Mutating a minibinder against ribosomal RNA large subunit methyltransferase E

The target, ribosomal RNA large subunit methyltransferase E from Gammaproteobacteria: MSKNVSYSKGEKYNSLSKKDGFRSRAAYKLIQIQKQNKIIKAGDKVLDIGSSPGGWSQVASNILGDSGSIIAIDILPMKEIKNVNFFQIDLKDVHRINLNKVSIVLSDIAPNISGVSIIDSENMKSLLEIEISIVDKFLKIGGKYLCKCFEGDSMIFLKNELKNRFRKIKRIKPDASRSTSKECYILGIDKI

The starting binder, 64 residues long: QTAEEELEEILSLLTPAQREALLAFIREEGLTPAEFLSVRTDVPPENDDNPNSPWGDVRYPARQ

A model of the two together, with the target as the first chain:
Amino acid sequence: MSKNVSYSKGEKYNSLSKKDGFRSRAAYKLIQIQKQNKIIKAGDKVLDIGSSPGGWSQVASNILGDSGSIIAIDILPMKEIKNVNFFQIDLKDVHRINLNKVSIVLSDIAPNISGVSIIDSENMKSLLEIEISIVDKFLKIGGKYLCKCFEGDSMIFLKNELKNRFRKIKRIKPDASRSTSKECYILGIDKI
Amino acid sequence: QTAEEELEEILSLLTPAQREALLAFIREEGLTPAEFLSVRTDVPPENDDNPNSPWGDVRYPARQ
């Protein structure tokens, strides 16, 4: 019992000693995507999946200010962010939280990379299946979903699943053409 | 509206430290404001069988 209290105090201390600025370079990707696609607007209710250390939650909080709400979830701890309600939980357990529906679901999560292509693709697909079930349950009709994926089988899977759930989908690649990254994002618009 | 004006709108939502971090990132990447704000966005074609499809990773418009 007392050991768990020490862990909580350590997280609070780290939050107080953090650098000003963005907690992750992923924040810059969301800033670019937001400007181009205007995903987040005043009044939105946001669910940020895989939020730790908080880069995307910071960007969402800056855009919304006091005009909306943000729920952030991750298995990893996350330092407090103003106007962000964080739950440290496994993604599989999100259905146990009695959440009101949201207007936007954001996900910058990826599985641990094993270095074996087939295993990494199966891990990503399993993660995407859980996220799609969260979208089905918690995303409002008319809502938006922004999800990280990787070119290849997992992107094809995600595209095919989202075609029937959204009136429009887009592929977004924030990296320049000189990048070797297979990373991209799919944006679902106007949830059916 | 100019790229510089659009970037200033973004910066106005950020804390001073976040502004400095974003500007440093743009400088480190060697980007102009217009290049930073120009993100490649594709929509799939109806039958997604075109080898030059926007869903392929062919080119980014560097001169938007």
């Amino acid at each position: 019992m007392s050991k768990n209290v020490s862990y909580s105090k350590g997280e609070k201390y780290n939050s107080l000693s953090k650098k000003d600025g963005f907690r992750s370079r992923a924040a810059y990707k969301l800033i670019q995507i937001q400007k181009q696609n205007k995903i987040i607007k005043a009044g939105d209710k946001v669910l940020d999946i895989g939020s730790s250390p908080g880069g995307w939650s910071q960007v969402a909080s800056n855009i919304l200010g006091d005009s909306g709400s943000i729920i952030a979830i991750d298995i990893l701890p996350m330092k407090e962010i103003k106007n962000v309600n964080f739950f440290q939980i496994d993604l599989k357990d999100v259905h146990r939280i009695n959440l009101n529906k949201v207007s936007i679901v954001l996900s910058d999560i990826a599985p641990n990379i094993s270095g074996v292509s087939i295993i990494d693709s199966e891990n990503m697909k399993s993660l995407l299946e859980i996220e799609i079930s969260i979208v089905d349950k918690f995303l409002k009709i008319g809502g938006k979903y922004l999800c990280k994926c990787f070119e290849g089988d997992s992107m094809i899977f995600l595209k095919n699943e989202l075609k029937n759930r959204f009136r429009k989908i887009k592929r977004i690649k924030p990296d320049a053409s000189r990048s070797t990254s297979k990373e991209c994002y799919i944006l679902g618009i106007d949830k059916i | 509206q100019t790229a510089e004006e659009e970037l200033e709108e973004i910066l106005s939502l950020l804390t001073p430290a976040q502004r400095e971090a974003l500007l440093a990132f743009i400088r480190e990447e060697g980007l102009t404001p217009a290049e930073f704000l120009s993100v490649r966005t594709d929509v799939p074609p109806e039958n997604d069988d075109n080898p030059n499809s926007p869903w392929g990773d062919v080119r980014y418009p560097a001169r938007q």

The site has two parts. The binder's helices lie against target F22, R25, Y28, I31, Q32 and K35, while its short strand and the following loop run along the target's basic stretch from K168 to K173. Every structure and outcome here is a computational prediction, and none comes from an assay. Each variant carries mutations made to the incumbent, the best binder so far.

After F36V and L37F, the binder is predicted to hold the target far more loosely than the starting design does. Binder F36 normally rests on target I31 and Q32, and binder L37 on target K35. Valine may leave the ring's space unfilled, but the variant has no reliable pose to check.

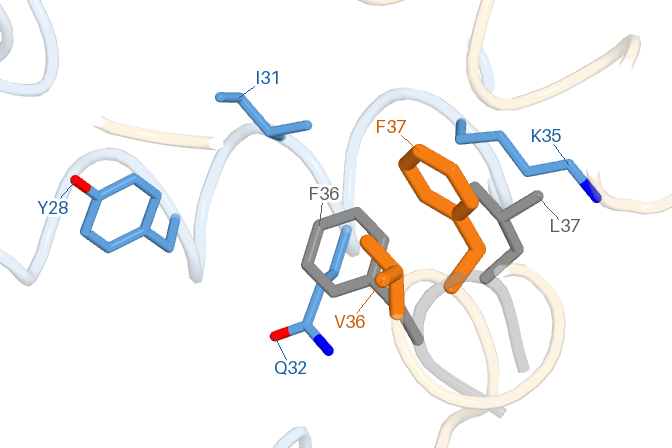
F36V and L37F are overlaid on the earlier pose, with old side chains gray, new ones orange, and target Y28, I31, Q32 and K35 blue. In every panel, a dashed line is a polar contact in that particular model; the text counts only contacts that most of the models share.

Provided A17E, F25W and V39G are present, the predicted hold loosens. The new arrangement is uncertain. Glutamate could be repelled by target D20, which the alanine touches, and glycine removes the side chain lying against target Q32 and Q36.

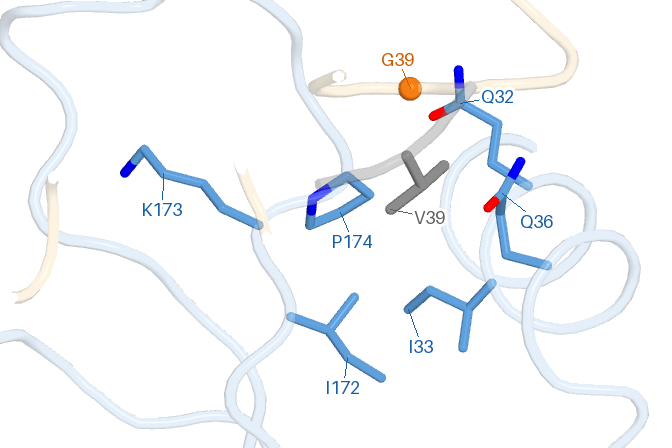
V39G is shown with target Q32, Q36 and P174.

If L13F, L22I and E28D are introduced, binding is expected to weaken. No dependable pose emerges. Isoleucine's branching may fit target Y28 less well, and the shorter aspartate may not reach target R25, the salt-bridge partner of binder E28.

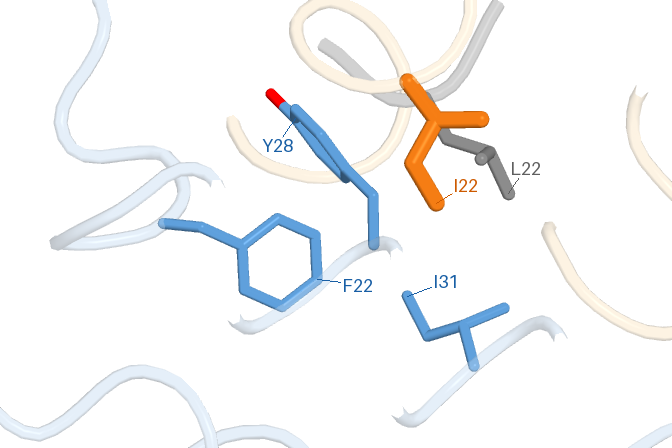
L22I is shown with target F22, Y28 and I31.

Basically, E28Y, V39Q and W55D push predicted binding sharply downward. The variant cannot be placed with confidence, but the incumbent's W55 lies across target K159, I169, K170, R171 and I186. Aspartate probably cannot replace that broad packing, even among positive charges, and E28Y also removes the charge paired with target R25.

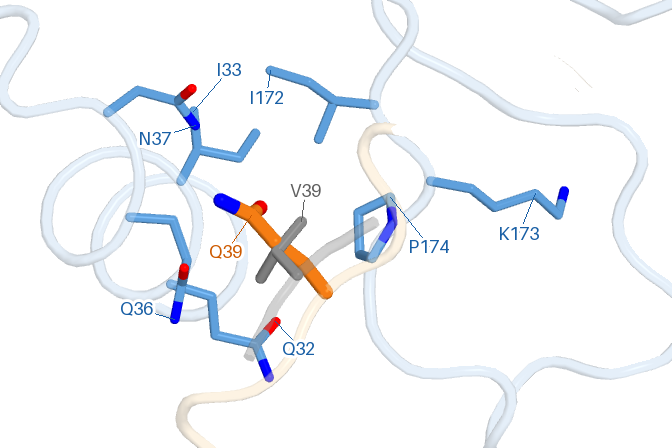
V39Q is shown with target Q32, Q36 and P174.

After L13F, F36M and Y60Q, the modelled grip is far looser than the incumbent's. Binder L13 and Y60 only graze the target, so losing the well-packed F36 ring is a plausible cause, though the new pose is unresolved.

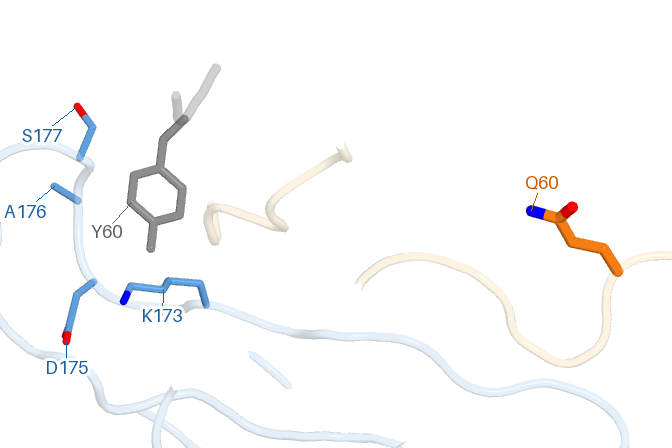
Y60Q is overlaid on the earlier pose near target K173, D175 and S177.

With F25Y and S38N present, the predicted hold tightens, and this variant becomes the incumbent. Tyrosine keeps the ring against target R25 and Y28 while adding a hydroxyl, and binder position 38 has no lasting contact before or after. The binder shifts on the target, but the contacts do not explain the gain.

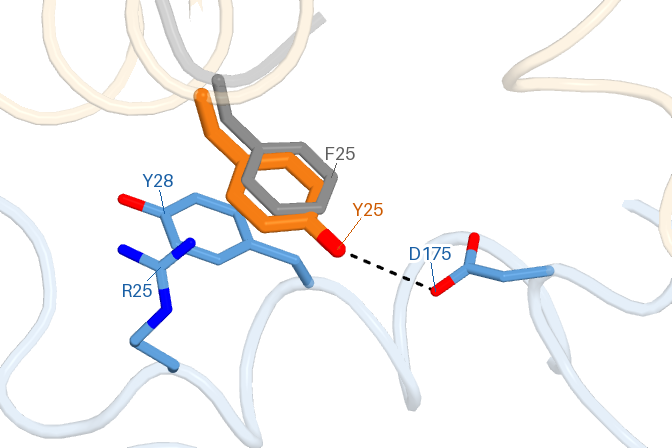
F25Y is shown with target R25, Y28 and D175.

If A17G and G56Q are added, binding is predicted to improve, and both carry forward. Binder position 17 goes from resting on target K19 to brushing target K18, D20 and G21, while binder Q56 just reaches target K159. Binder E6 loses its salt bridge to target K35. None of this clearly accounts for the improvement.

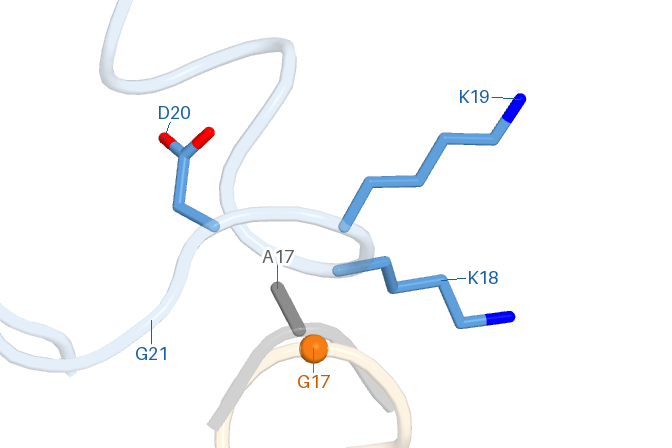
A17G is shown with target K18 through G21.

In short, D42E, V43W and Y60F move computed binding downward. Binder E42 keeps the backbone hydrogen bond and salt bridge with target R171, and position 60 still lacks a steady contact. The new tryptophan covers target K168, I169 and K170, but binder W55 loses target K170, so new packing may come at the expense of old.

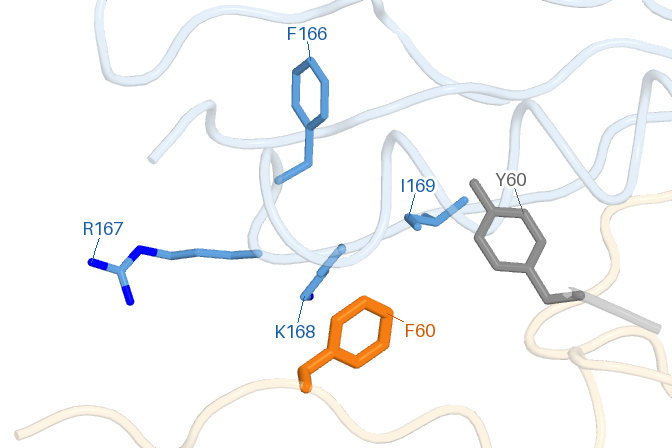
Y60F is shown near target F166 through I169, with the old binder overlaid on the new pose.

After L13F, P16I and V43L, the binder is expected to hold on far more loosely than the incumbent. These positions make glancing contacts at most, before or after, so the damage may be indirect. Binder V39 leaves target Q36, binder T41 leaves target K170, and target K35 switches its salt bridge from binder E9 to E6.

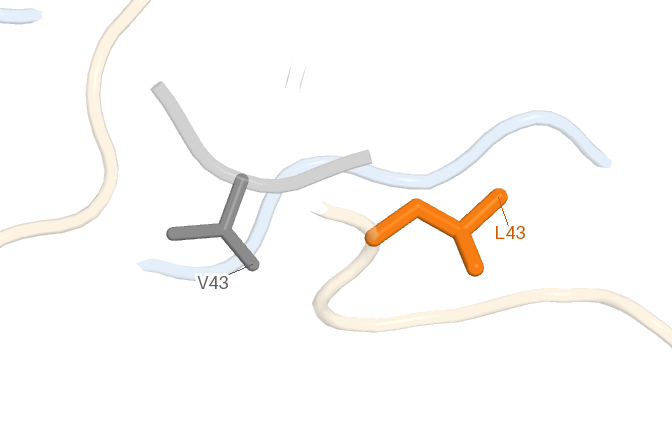
V43L is shown with the old binder overlaid on the new pose and no target residue near enough to draw.

Provided L13F, T15N and L37F are present, the modelled hold loosens greatly. Yet binder F13 now settles against target N62, and binder F37 keeps target K35 while adding a backbone hydrogen bond to target Q36. Binder position 15 stays peripheral. The loss is unexplained, a reminder that extra contacts need not make a better design.

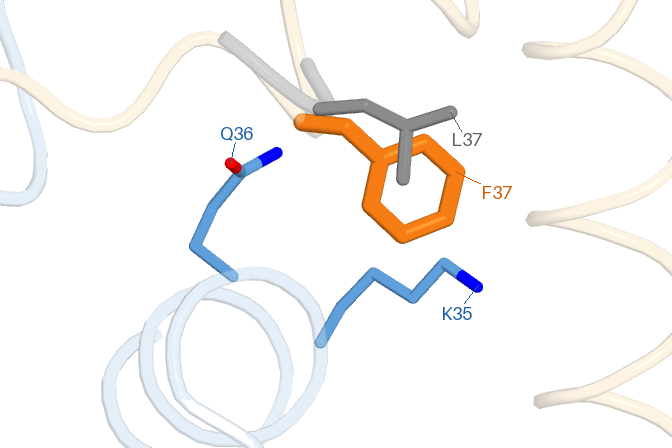
L37F is shown with target K35 and Q36.

If Q18S and F36Y are introduced, predicted binding weakens severely. There is no trustworthy pose. Serine is probably too short to copy binder Q18, which lies on target G21 and F22 and hydrogen-bonds to target N62. The tyrosine hydroxyl may also sit poorly near nonpolar target I31.

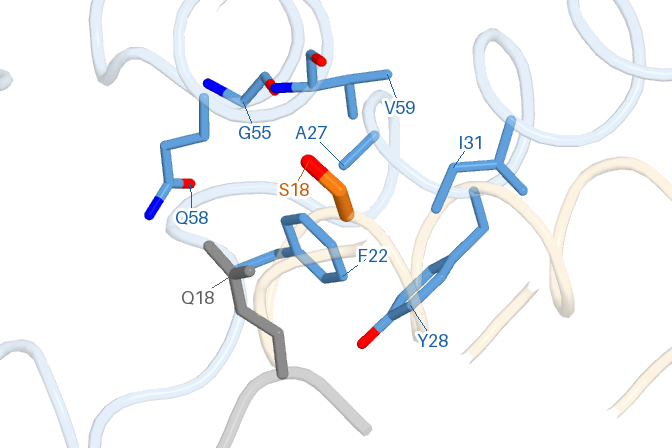
Q18S is overlaid on the earlier pose near target F22, Y28 and Q58.

Together, I10A, Q18M and R59M drive predicted binding far down. The placement is doubtful, but alanine shortens the side chain touching target I31 and K35, and methionine lacks the amide that bonds to target N62. Binder R59 has no steady contact to lose.

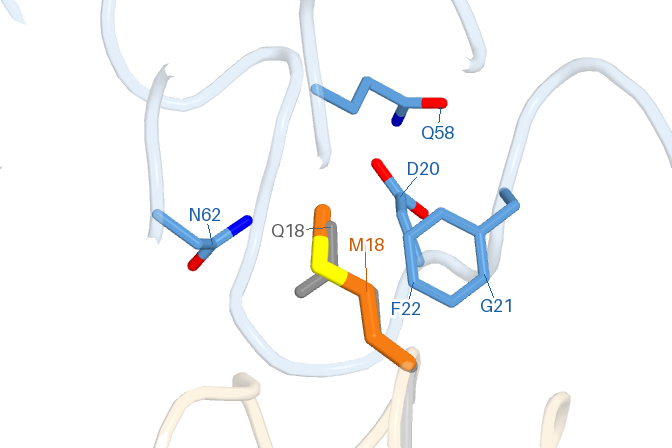
Q18M is shown with target G21, F22, Q58 and N62.

After Q18Y, T41V and V43E, the binder is predicted to hold on more tightly than the incumbent, which it replaces. Binder Y18 still touches target G21, F22 and N62, and now packs against and hydrogen-bonds to target Q58. Binder V41, with a methyl in place of a hydroxyl, keeps target K170 and adds nonpolar target I172. Binder E43 turns a marginal position into a salt bridge with target K168.

Elsewhere, binder L13 gains a backbone hydrogen bond to target N62, while binder I10 and F36 leave target I31 and binder L14 leaves target F22. Each mutation plausibly helps, but none can be credited alone.

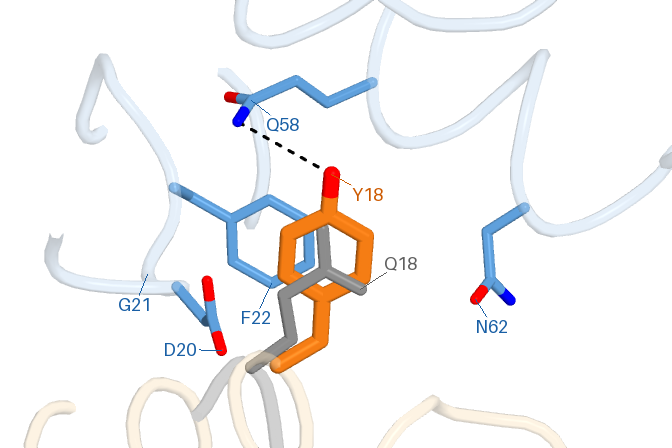
Q18Y is shown with target G21, F22, Q58 and N62.

With G30S and L37F present, the expected hold becomes much looser. Binder G30 only skims target R178, and binder L37 now only skims target K35. With no convincing pose the cause is unclear, although serine could strain a loop shaped around glycine.

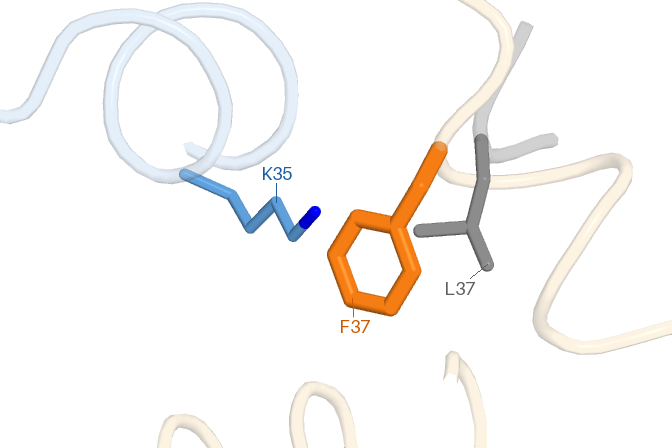
L37F is shown with target K35.

If A21M and E43Q are introduced, computed binding weakens greatly. The geometry is uncertain, but neutral glutamine cannot keep the salt bridge to target K168. Binder A21 lies close enough to target Y28 for a backbone hydrogen bond, which may leave little room for methionine.

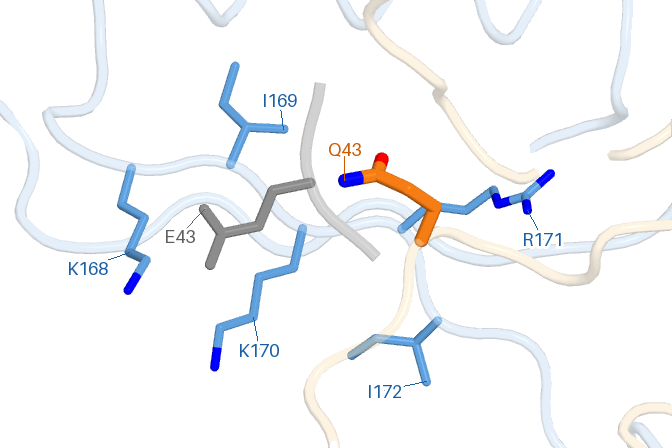
E43Q is overlaid on the earlier pose near target K168 through I172.

Basically, E35T and N38L send predicted binding steeply downward. In the incumbent, E35 rests on target R178 and N38 by now hydrogen-bonds to target S177. Threonine gives up the arginine, while leucine touches target A176 and S177 without that bond. The binder also moves, and its W55 loses target K159, suggesting that these polar residues help set its position.

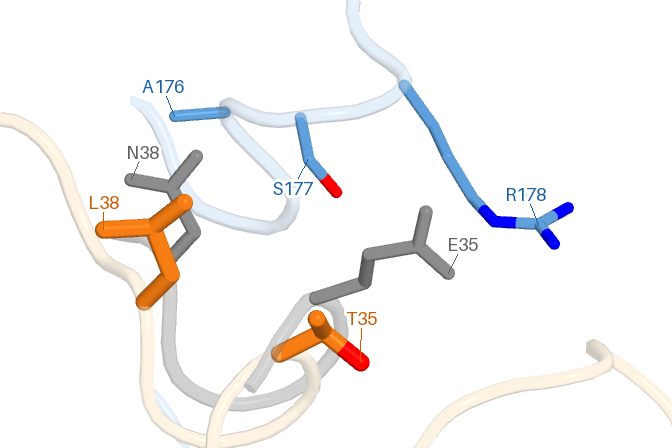
N38L and E35T are shown with target A176, S177 and R178.

After A21W and E43V, the modelled grip is far looser than the incumbent's. Again no pose is reliable, and again bulk near target Y28 comes together with loss of the charge facing target K168, so the two possible causes cannot be separated.

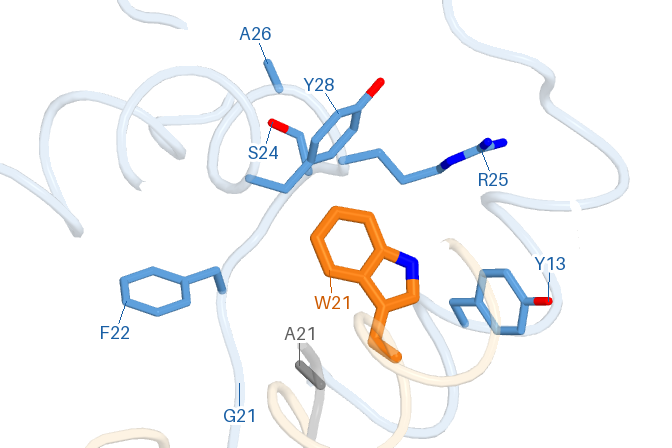
A21W is shown with target F22, R25 and Y28.

Provided Y18M, E35W and V39Y are present, the predicted hold loosens greatly. Binder M18 keeps much of the tyrosine's packing but loses the hydrogen bond to target Q58. Binder W35 loses target R178, while binder Y39 adds target I172. The pose shifts, restoring some helix packing but breaking the bond from binder E29 to target R178. The added packing apparently does not make up for the lost polar contacts.

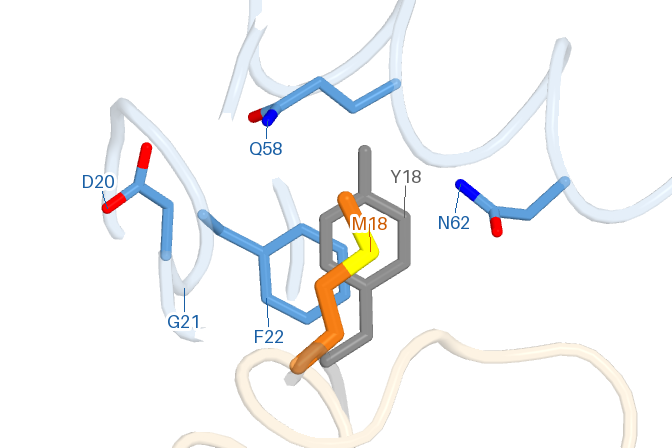
Y18M is shown with target G21, F22, Q58 and N62.

The best design carries A17G, Q18Y, F25Y, S38N, T41V, V43E and G56Q. It is predicted to bind far better than the start, and its interface is modelled with confidence.

Its sequence: QTAEEELEEILSLLTPGYREALLAYIREEGLTPAEFLNVRVDEPPENDDNPNSPWQDVRYPARQ

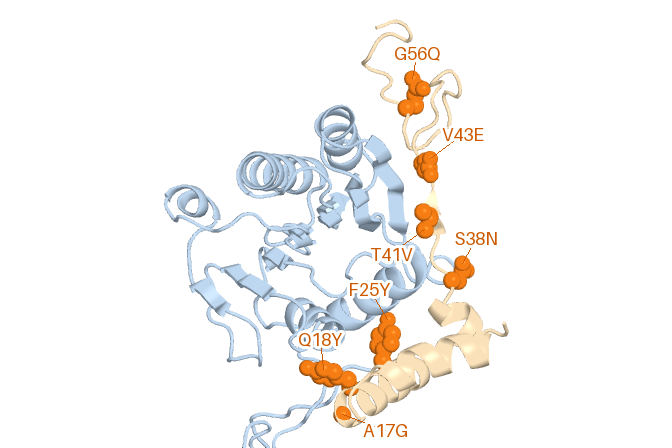
The final complex shows the target in pale blue, the binder in pale orange, and side chains that differ from the start as orange spheres.

On the target's helical side, the predictions favor aromatic rings: binder Y18 over target G21 and F22 with a hydrogen bond to target Q58, binder Y25 against target R25 and Y28, and binder F36 against target Q32. Along the target's strand, they favor backbone pairing through binder R40 and D42, compact valines at 39 and 41, and the broad ring of binder W55 against target K159, R171 and I186.

They also favor acids placed to meet the target's positive charges, with binder E9, E29, D42 and E43 facing target K35, R25, R171 and K168 respectively, and polar binder E35 and N38 beside target R178 and S177.

The predictions argue against enlarging binder A21, putting phenylalanine at 13 or 37, using serine or methionine at 18, replacing F36 or W55, and removing the charge at 43. Because every variant combines mutations, these preferences are inferences from combinations.